Tuning a minibinder against a glyoxalase-family protein

The target is a glyoxalase/fosfomycin resistance/dioxygenase domain-containing protein from Ectothiorhodospiraceae, and the binder is a helical protein of 94 residues. The structures and the effects of each sequence change are computed, not measured.

Target sequence: MSARRQGDPWMPASDYGRSLAESGQAIGFNLIVDDIAGALPFHLEVLDANLVYHDPDIAVLQRQGAQWMLHARHTYDSHPWHPTLVSELQRGVGAELRLFGRDADEAEAAARKLGFRILQGSADKPHGLREVFIVDRDGFVWAIGKACAR

Starting binder: MTADDYHRAFQYALVENPEAFRALQEALGGSMKAMAKFMTELRRELRKAGPKYAKKFYEFLKEDPKEFIKTLKKYYEQGKGYVRRFVEYVKRRQ

Backbone model:
């Protein structure tokens, strides 16, 4: 019997995990964020994602068949990773999250409007992608773009 | 504002109204798969309808969330194509 998170009377903890496991994706991510409400604007506006589920503990985002999760930091308070998560080190160091199919110039415009840090503005890459590199509120680096126009 | 802007505003309206968000999920059978499909199909249908009707759709949720959910559930129970038919209903709604 799966554990239920406090304050979620409608969705057993196993249902969101099962939904992701059954989505056809071989890889999934829990991005650990300070809080759900503060993290959402980046995902909704810069990534142009759909919000499938949210509560104070988690959010499930979806775009073009891919799903990913956010977890609020407090859900990890008893987790072995907690000391690292509360340190001053930037989260996401050593990983670059890549979102395909979103227009880089539109993502860049949204990021500038909302005040997110842009590491590198939209540019055509030699291998045929136009991409922008943006840091979300919690410090994760996203490479966002799609195939260049010919 | 574009249709995508109103789709995003619709999502913020759900974030700001957790009771409506939960009721929407329940109307779709409590399934995250159905919710994801609804959001994807809605974006497509609002793009087809254009910004004027995407605004009208968003305003329906904001102004009368209970009637919005009740009506959505009726269309969901009709099966495949329900999002398109619901958007068409809203376009004609007073």
């Amino acid at each position: 019997m799966s554990a239920r998170r406090q304050g979620d009377p409608w969705m057993p903890a196993s249902d969101y995990g099962r939904s992701l496991a059954e989505s056809g994706q071989a890889i999934g991510f829990n991005l650990i964020v300070d809080d759900i409400a503060g993290a959402l604007p980046f995902h909704l506006e810069v990534l142009d994602a759909n919000l499938v589920y949210h509560d104070p503990d988690i959010a499930v985002l979806q775009r073009q068949g891919a799903q990913w999760m956010l977890h609020a930091r407090h859900t990890y308070d008893s987790h072995p990773w907690h000391p690292t998560l509360v340190s001053e080190l930037q989260r996401g160091v050593g990983a670059e999250l890549r979102l395909f199919g979103r227009d880089a110039d539109e993502a860049e415009a949204a990021a500038r409007k909302l005040g997110f840090r842009i590491l590198q503005g939209s540019a055509d890459k030699p291998h045929g992608l136009r991409e922008v590199f943006i840091v979300d509120r919690d410090g994760f680096v996203w490479a966002i773009g799609k195939a260049c126009a010919r | 504002m574009t249709a995508d802007d109103y789709h995003r505003a619709f999502q913020y309206a759900l974030v700001e109204n957790p009771e409506a968000f939960r009721a929407l999920q329940e109307a779709l059978g409590g399934s995250m798969k159905a919710m994801a499909k609804f959001m994807t199909e809605l974006r497509r249908e609002l793009r087809k309808a254009g910004p004027k009707y995407a605004k009208k759709f968003y305003e329906f949720l904001k102004e009368d969330p209970k009637e919005f959910i009740k009506t959505l559930k009726k269309y969901y129970e009709q099966g495949k194509g329900y999002v398109r038919r619901f958007v068409e209903y809203v376009k004609r709604r007073q």

The site centres on a target strand running from Asn50 to His54. Nearby are a helix bearing Leu40, Leu44 and Glu45, a loop bearing Asp48, and a patch formed by Met11, Tyr16 and Val60. The binder meets this surface with its first three helices. Every substitution below is in the binder, and each mutant is built on, and compared with, the best design so far.

1. How does Gln11→Arg + Arg22→Gln + Met32→Pro affect binding? Result: Predicted binding is greatly impaired. Originally, Gln11 hydrogen-bonds to the backbone of target Leu51, Arg22 rests on target Trp10, and Met32 nestles among target Met11, Tyr16, Val52, Tyr53 and Val60. The mutant cannot be placed reliably. Proline could disturb the third helix, but the three changes cannot be separated here.

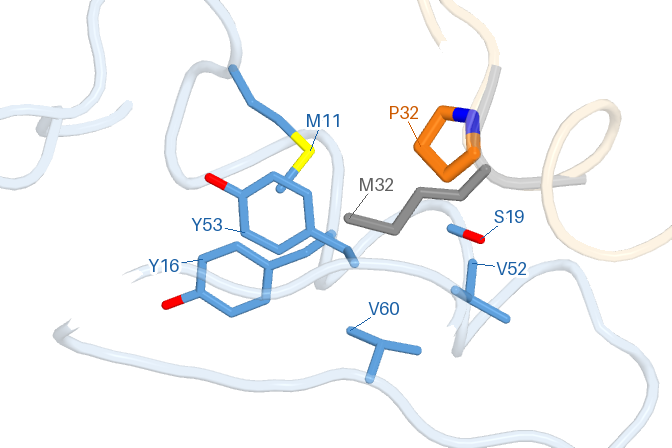
Met32→Pro laid onto the earlier pose near target Met11, Tyr16 and Val52, with the old side chain gray, the new one orange and target residues blue. These views use one predicted model apiece and draw its polar contacts as dashes; only those that persist from model to model count as bonds in the text.

2. Is Met35→Phe likely to harm binding? Result: Yes, it is predicted to be harmful. Met35, in the third helix, lies against target Val52, and with phenylalanine the pose becomes uncertain. A rigid ring may not fit where a flexible chain does.

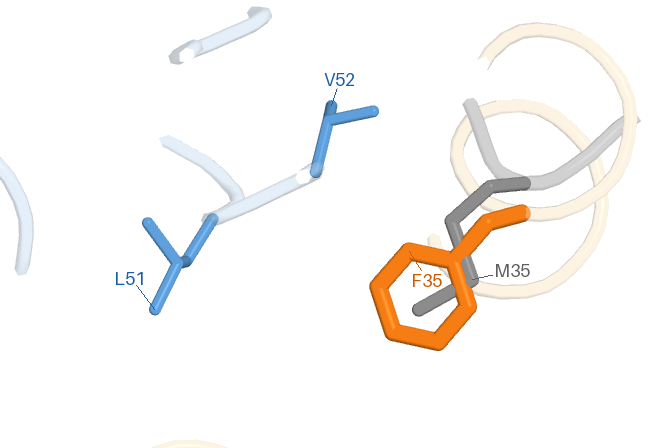
Met35→Phe beside target Leu51 and Val52.

3. After Arg8→Phe + Gln25→Ser + Arg43→Gln, how does the binder compare? Result: It is expected to bind far worse. Both arginines form salt bridges with target Asp48. Arg8 also hydrogen-bonds to the backbone of target Leu44, and Arg43 to target Asn50, while Gln25 only grazes the strand. No dependable pose emerges, plausibly because Asp48 loses both positive partners.

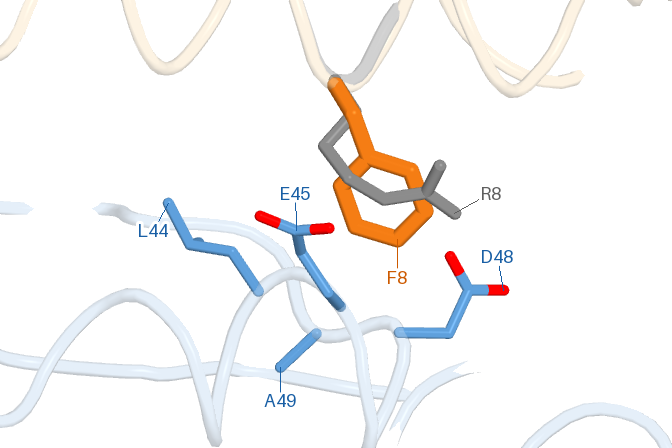
Arg8→Phe laid onto the earlier pose near target Leu44, Glu45 and Asp48.

4. What does Gln11→Arg do on its own? Result: It sharply impairs predicted binding. This change in the first helix is enough to leave the binder without a convincing pose, and could alone account for the first mutant's outcome. Glutamine's amide can both donate and accept hydrogen bonds, which suits the backbone of target Leu51. Arginine is longer and its side chain only donates.

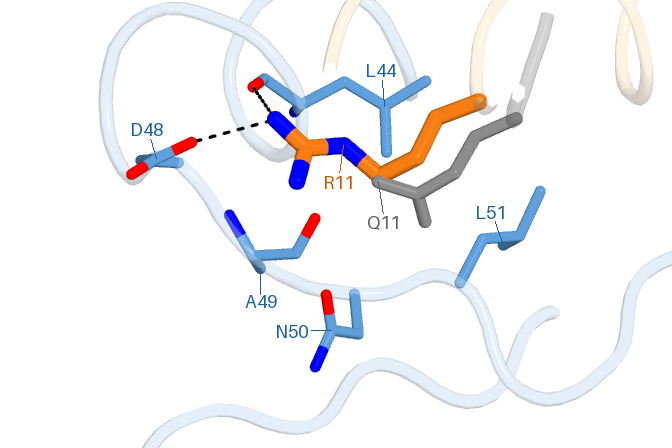
Gln11→Arg near target Ala49, Asn50 and Leu51.

5. Is Met32→Phe likely to be harmful? Result: No, the prediction is that it helps. Phenylalanine keeps methionine's contacts with target Met11, Tyr16, Val52, Tyr53 and Val60, and extends to Ser19 and Leu20. The ring probably fills this largely hydrophobic patch more fully. Phe32 is carried forward.

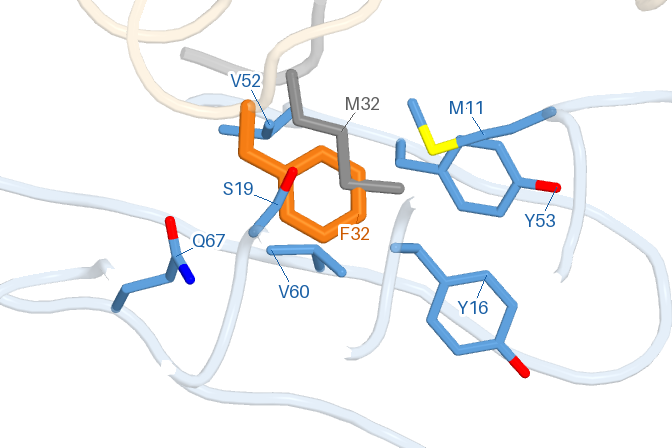
Met32→Phe among target Met11, Tyr16, Ser19, Val52, Tyr53 and Val60.

6. How does the binder fare with Tyr12→Arg? Result: It is predicted to bind better. Tyr12, in the first helix, lies on target Leu44 and Glu45 and hydrogen-bonds to the latter. Arginine trades this for a salt bridge with Glu45. Binder Gln11 gains a hydrogen bond to the backbone of target Ala49 and packs against Leu51, while the backbone of binder Leu14 bonds to target His54. Meanwhile, Arg8 loses its bond to target Leu44, and Phe32 withdraws from target Ser19 and Leu20. The gain may reflect both the charge pairing and this resettling. Arg12 is kept.

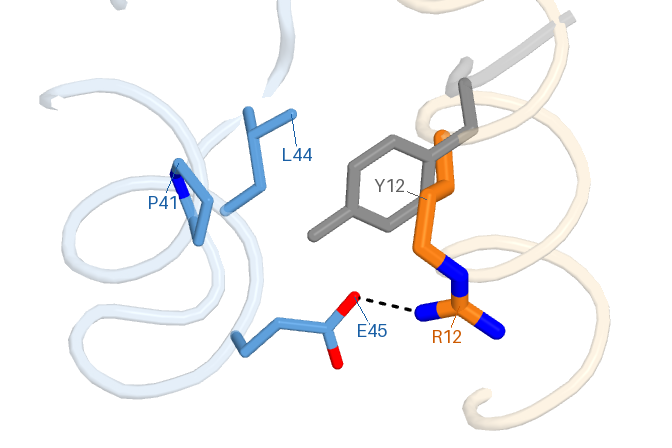
Tyr12→Arg beside target Pro41, Leu44 and Glu45.

7. What is the effect of Arg8→Glu + Gln11→Glu + Phe21→Trp? Result: Modelled binding is severely impaired. Arg8 now pairs with target Glu45 and Asp48, Gln11 bonds to the target backbone close by, and Phe21 sits on target Leu51, Tyr53 and His54. The mutant has no trustworthy pose. Two new negative charges facing an acidic region suggest repulsion, though the bulkier tryptophan may contribute.

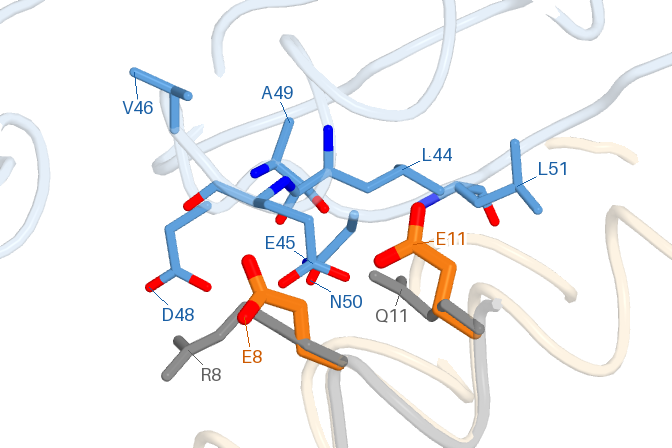
Arg8→Glu and Gln11→Glu laid onto the earlier pose near target Glu45, Asp48 and Leu51.

8. Would Met39→Phe hurt binding? Result: Yes, it is expected to. In the third helix, Met39 touches target Asn50, and phenylalanine reaches Leu51 as well. Binder His7 and Ala36 also gain contacts, but Gln11 stops packing on target Leu51 and Leu14 loses its bond to target His54. The ring may nudge the first helix, although similar losses need not always be costly.

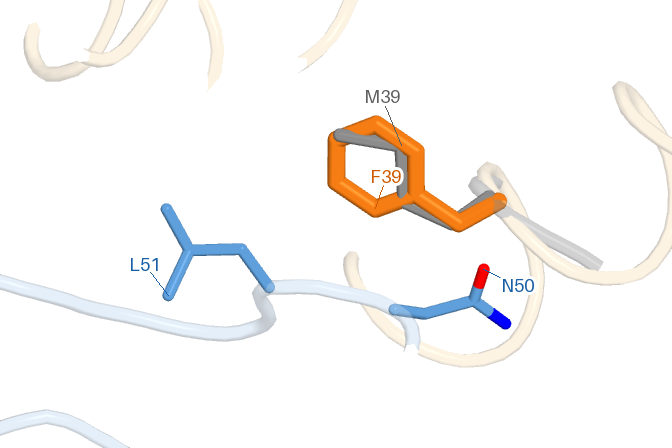
Met39→Phe beside target Asn50 and Leu51.

9. Where does His7→Phe leave the binder? Result: Its predicted binding is comparable. Either ring merely brushes target Asn50 from the first helix, which may be why the swap matters little. Binder Arg43 gains a bond to the backbone of target Asp48, while Gln11 loses its packing on target Leu51. His7 stays.

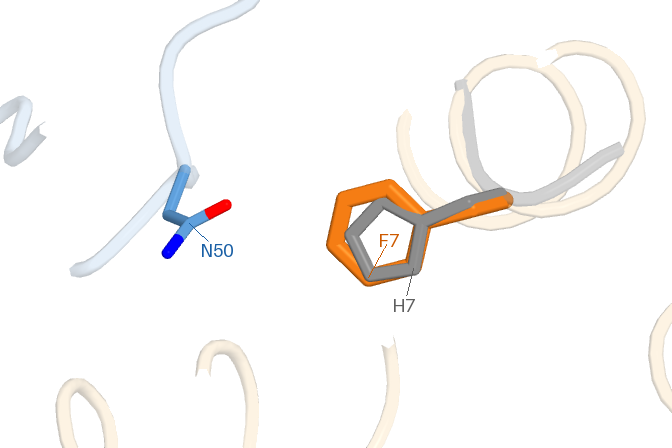
His7→Phe near target Asn50.

10. How does Ala36→Ser affect binding? Result: Predicted binding is essentially unchanged. Both small side chains sit against target Val52 from the third helix, and the added hydroxyl finds no hydrogen-bond partner on the target. Ala36 is retained.

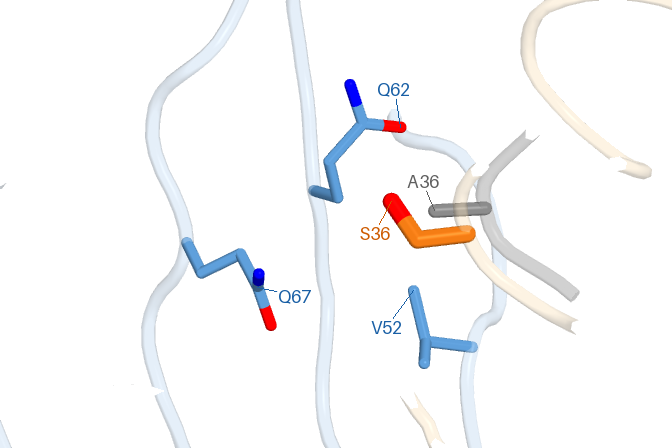
Ala36→Ser near target Val52, Gln62 and Gln67.

11. Is Arg8→Leu + Arg22→Glu + Phe32→Tyr likely to be harmful? Result: Yes, the predicted harm is large. Leu8 touches target Leu44 and Glu45 but cannot replace the salt bridges to Glu45 and Asp48. Tyr32 shifts toward target Ala13 and Asp15, leaving Met11, Val52 and Val60, and position 22 remains marginal. Lost charge pairing and a displaced ring are both plausible causes.

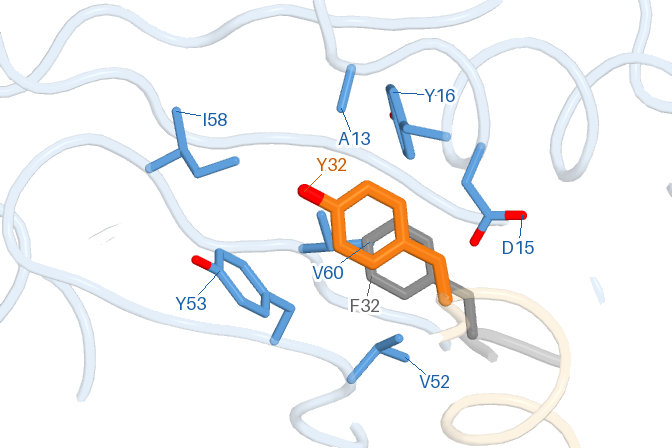
Phe32→Tyr near target Ala13, Asp15, Tyr16 and Tyr53.

12. After His7→Asp + Val15→Thr + Arg22→Lys, how does the binder compare? Result: It is modelled as binding worse. Asp7 loses histidine's faint contact with target Asn50, Thr15 still touches target Leu40, and Lys22 settles on target Trp10. Binder Gln11 gives up its bond to target Ala49 and its packing on Leu51, gaining a bond to Asn50. A polar group against Leu40, or extra negative charge near the acidic region, could be responsible.

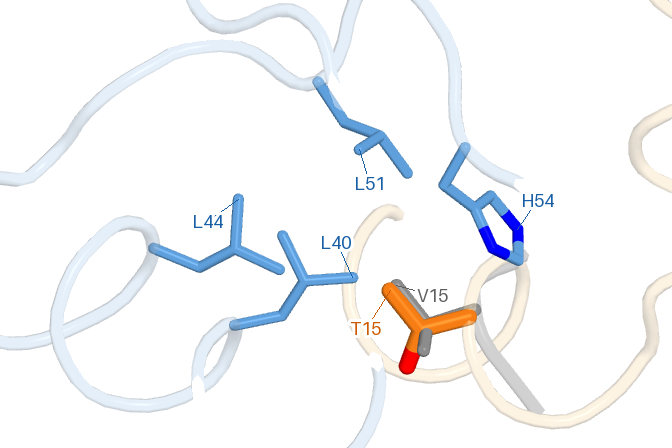
Val15→Thr near target Leu40, Leu44, Leu51 and His54.

13. What does Phe32→Tyr do alone? Result: Computed binding is about the same. Tyrosine keeps all of phenylalanine's partners and adds target Asp15, so the patch appears to tolerate a hydroxyl. The Gln11 packing and Leu14 bond lost in mutant 8 disappear here too, so they cannot fully explain that outcome. Phe32 stays.

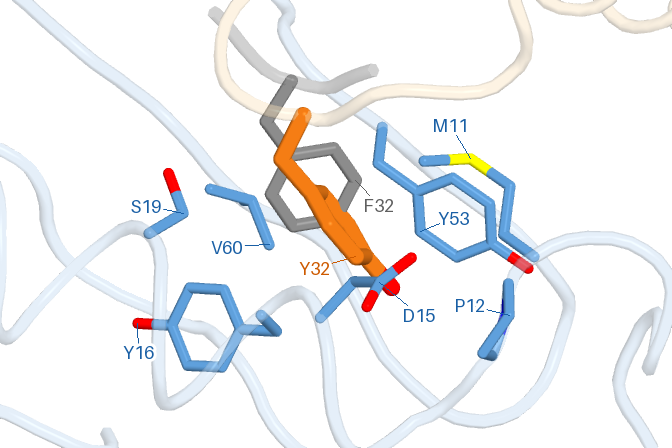
Phe32→Tyr among target Met11, Asp15, Tyr16, Tyr53 and Val60.

14. Is Arg22→Met likely to harm binding? Result: No, it is predicted to be neutral. Arg22, in the second helix, only skims target Trp10, and methionine makes no lasting contact. The positive charge seems dispensable, but removing it brings no benefit, so Arg22 remains.

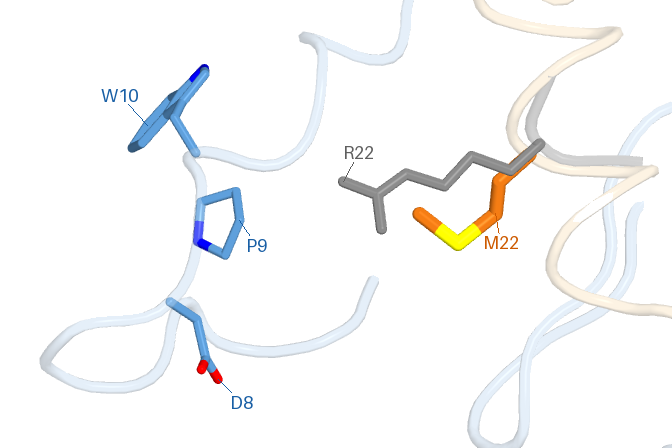
Arg22→Met near target Asp8, Pro9 and Trp10.

15. How does the binder fare with Arg22→Glu? Result: It is expected to bind comparably. Glutamate rests against target Arg4 instead of grazing Trp10, and is not adopted. Since Arg22→Glu and Phe32→Tyr are each neutral alone, the large drop in mutant 11 points to Arg8→Leu or to the combination.

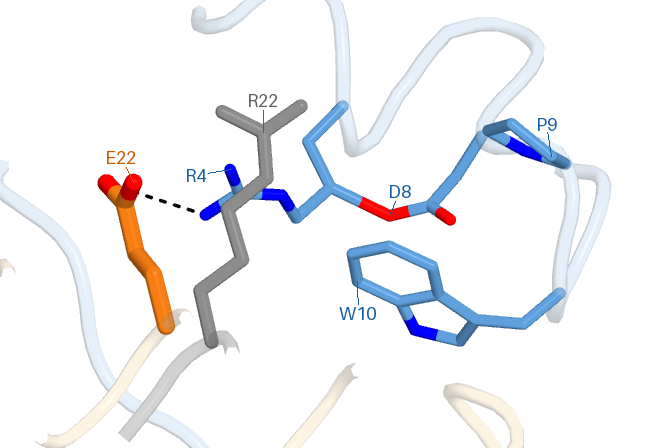
Arg22→Glu near target Arg4, Asp8, Pro9 and Trp10.

16. What is the effect of Phe21→Leu + Arg22→Lys + Phe32→Trp? Result: Predicted binding is impaired. Leu21 keeps target His54 but loses Leu51 and Tyr53. Trp32 keeps target Met11, Tyr16 and Val52 but loses Tyr53 and Val60, while Lys22 lies on target Trp10. Given the tolerance at position 22, poorer packing at 21 or 32 is the likelier cause.

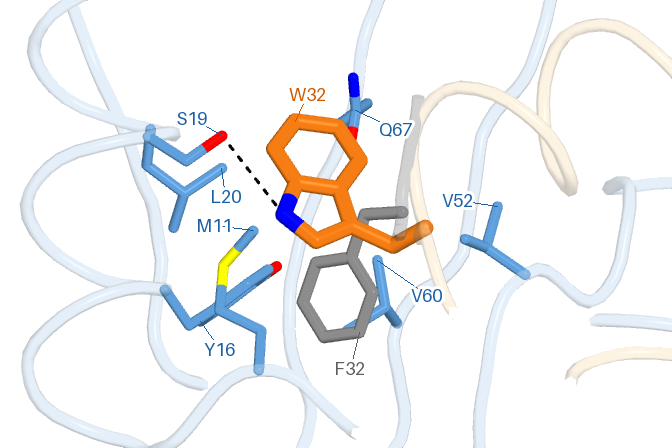
Phe32→Trp among target Met11, Tyr16, Val52 and Val60.

17. Would Gln25→Phe + Thr40→Ile + Val87→Ile hurt binding? Result: No, it is predicted to help. Phe25, in the second helix, replaces glutamine against target Tyr53 with an aromatic surface. Ile40, in the third, gives up threonine's hydrogen bond to target Asn50 and leans on Gln62, while binder His7 now bonds to Asn50. Position 87 has no steady target contact either way. Better packing is a reasonable inference, but no single change can be credited. All three are kept.

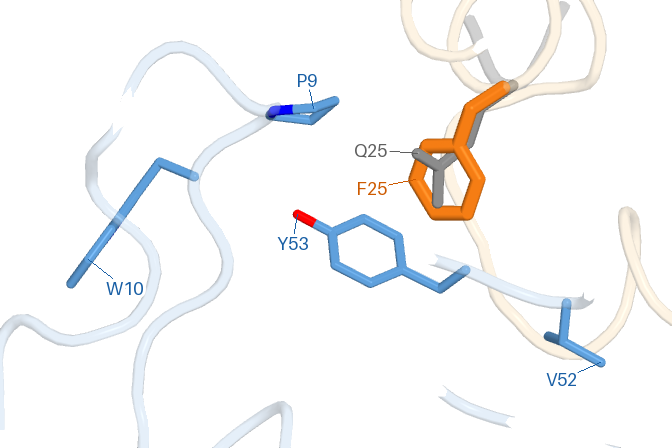
Gln25→Phe near target Pro9, Trp10, Val52 and Tyr53.

The best design overall carries Tyr12→Arg + Gln25→Phe + Met32→Phe + Thr40→Ile + Val87→Ile. It is predicted to bind far better than the starting binder, with a confidently modelled interface.

Final binder: MTADDYHRAFQRALVENPEAFRALFEALGGSFKAMAKFMIELRRELRKAGPKYAKKFYEFLKEDPKEFIKTLKKYYEQGKGYVRRFIEYVKRRQ

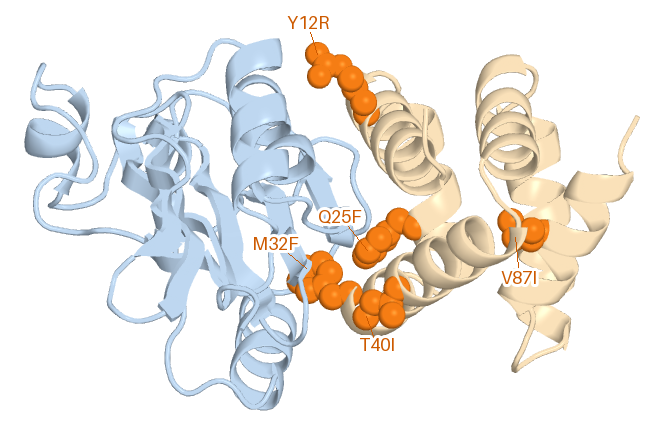
The final complex, with the target pale blue, the binder pale orange and side chains that differ from the start as orange spheres.

So what does this target want? At its acidic Glu45 and Asp48, the predictions favor positive partners: binder Arg8 and Arg43. Every mutant replacing Arg8 fares far worse, though always alongside other changes. Arginine is also preferred to tyrosine at position 12, although its salt bridge is not evident in the final model. Along the target backbone at Ala49 and Leu51, the favored residue is a neutral amide, Gln11.

On the hydrophobic surface, the predictions favor phenylalanine or tyrosine at binder position 32, and flexible methionines at 35 and 39, facing target Val52 and Asn50. With less direct evidence, they support Phe21 and Phe25 around target Tyr53, Val15 against target Leu40, and Ile40 against target Gln62. Binder position 22 tolerates varied chemistry, while 7 and 36 each accept a similarly sized replacement.

The predictions argue against arginine at 11 and phenylalanine at 35 or 39. More tentatively, they discourage adding acidic residues to the first helix's binding face, and putting proline or tryptophan at 32.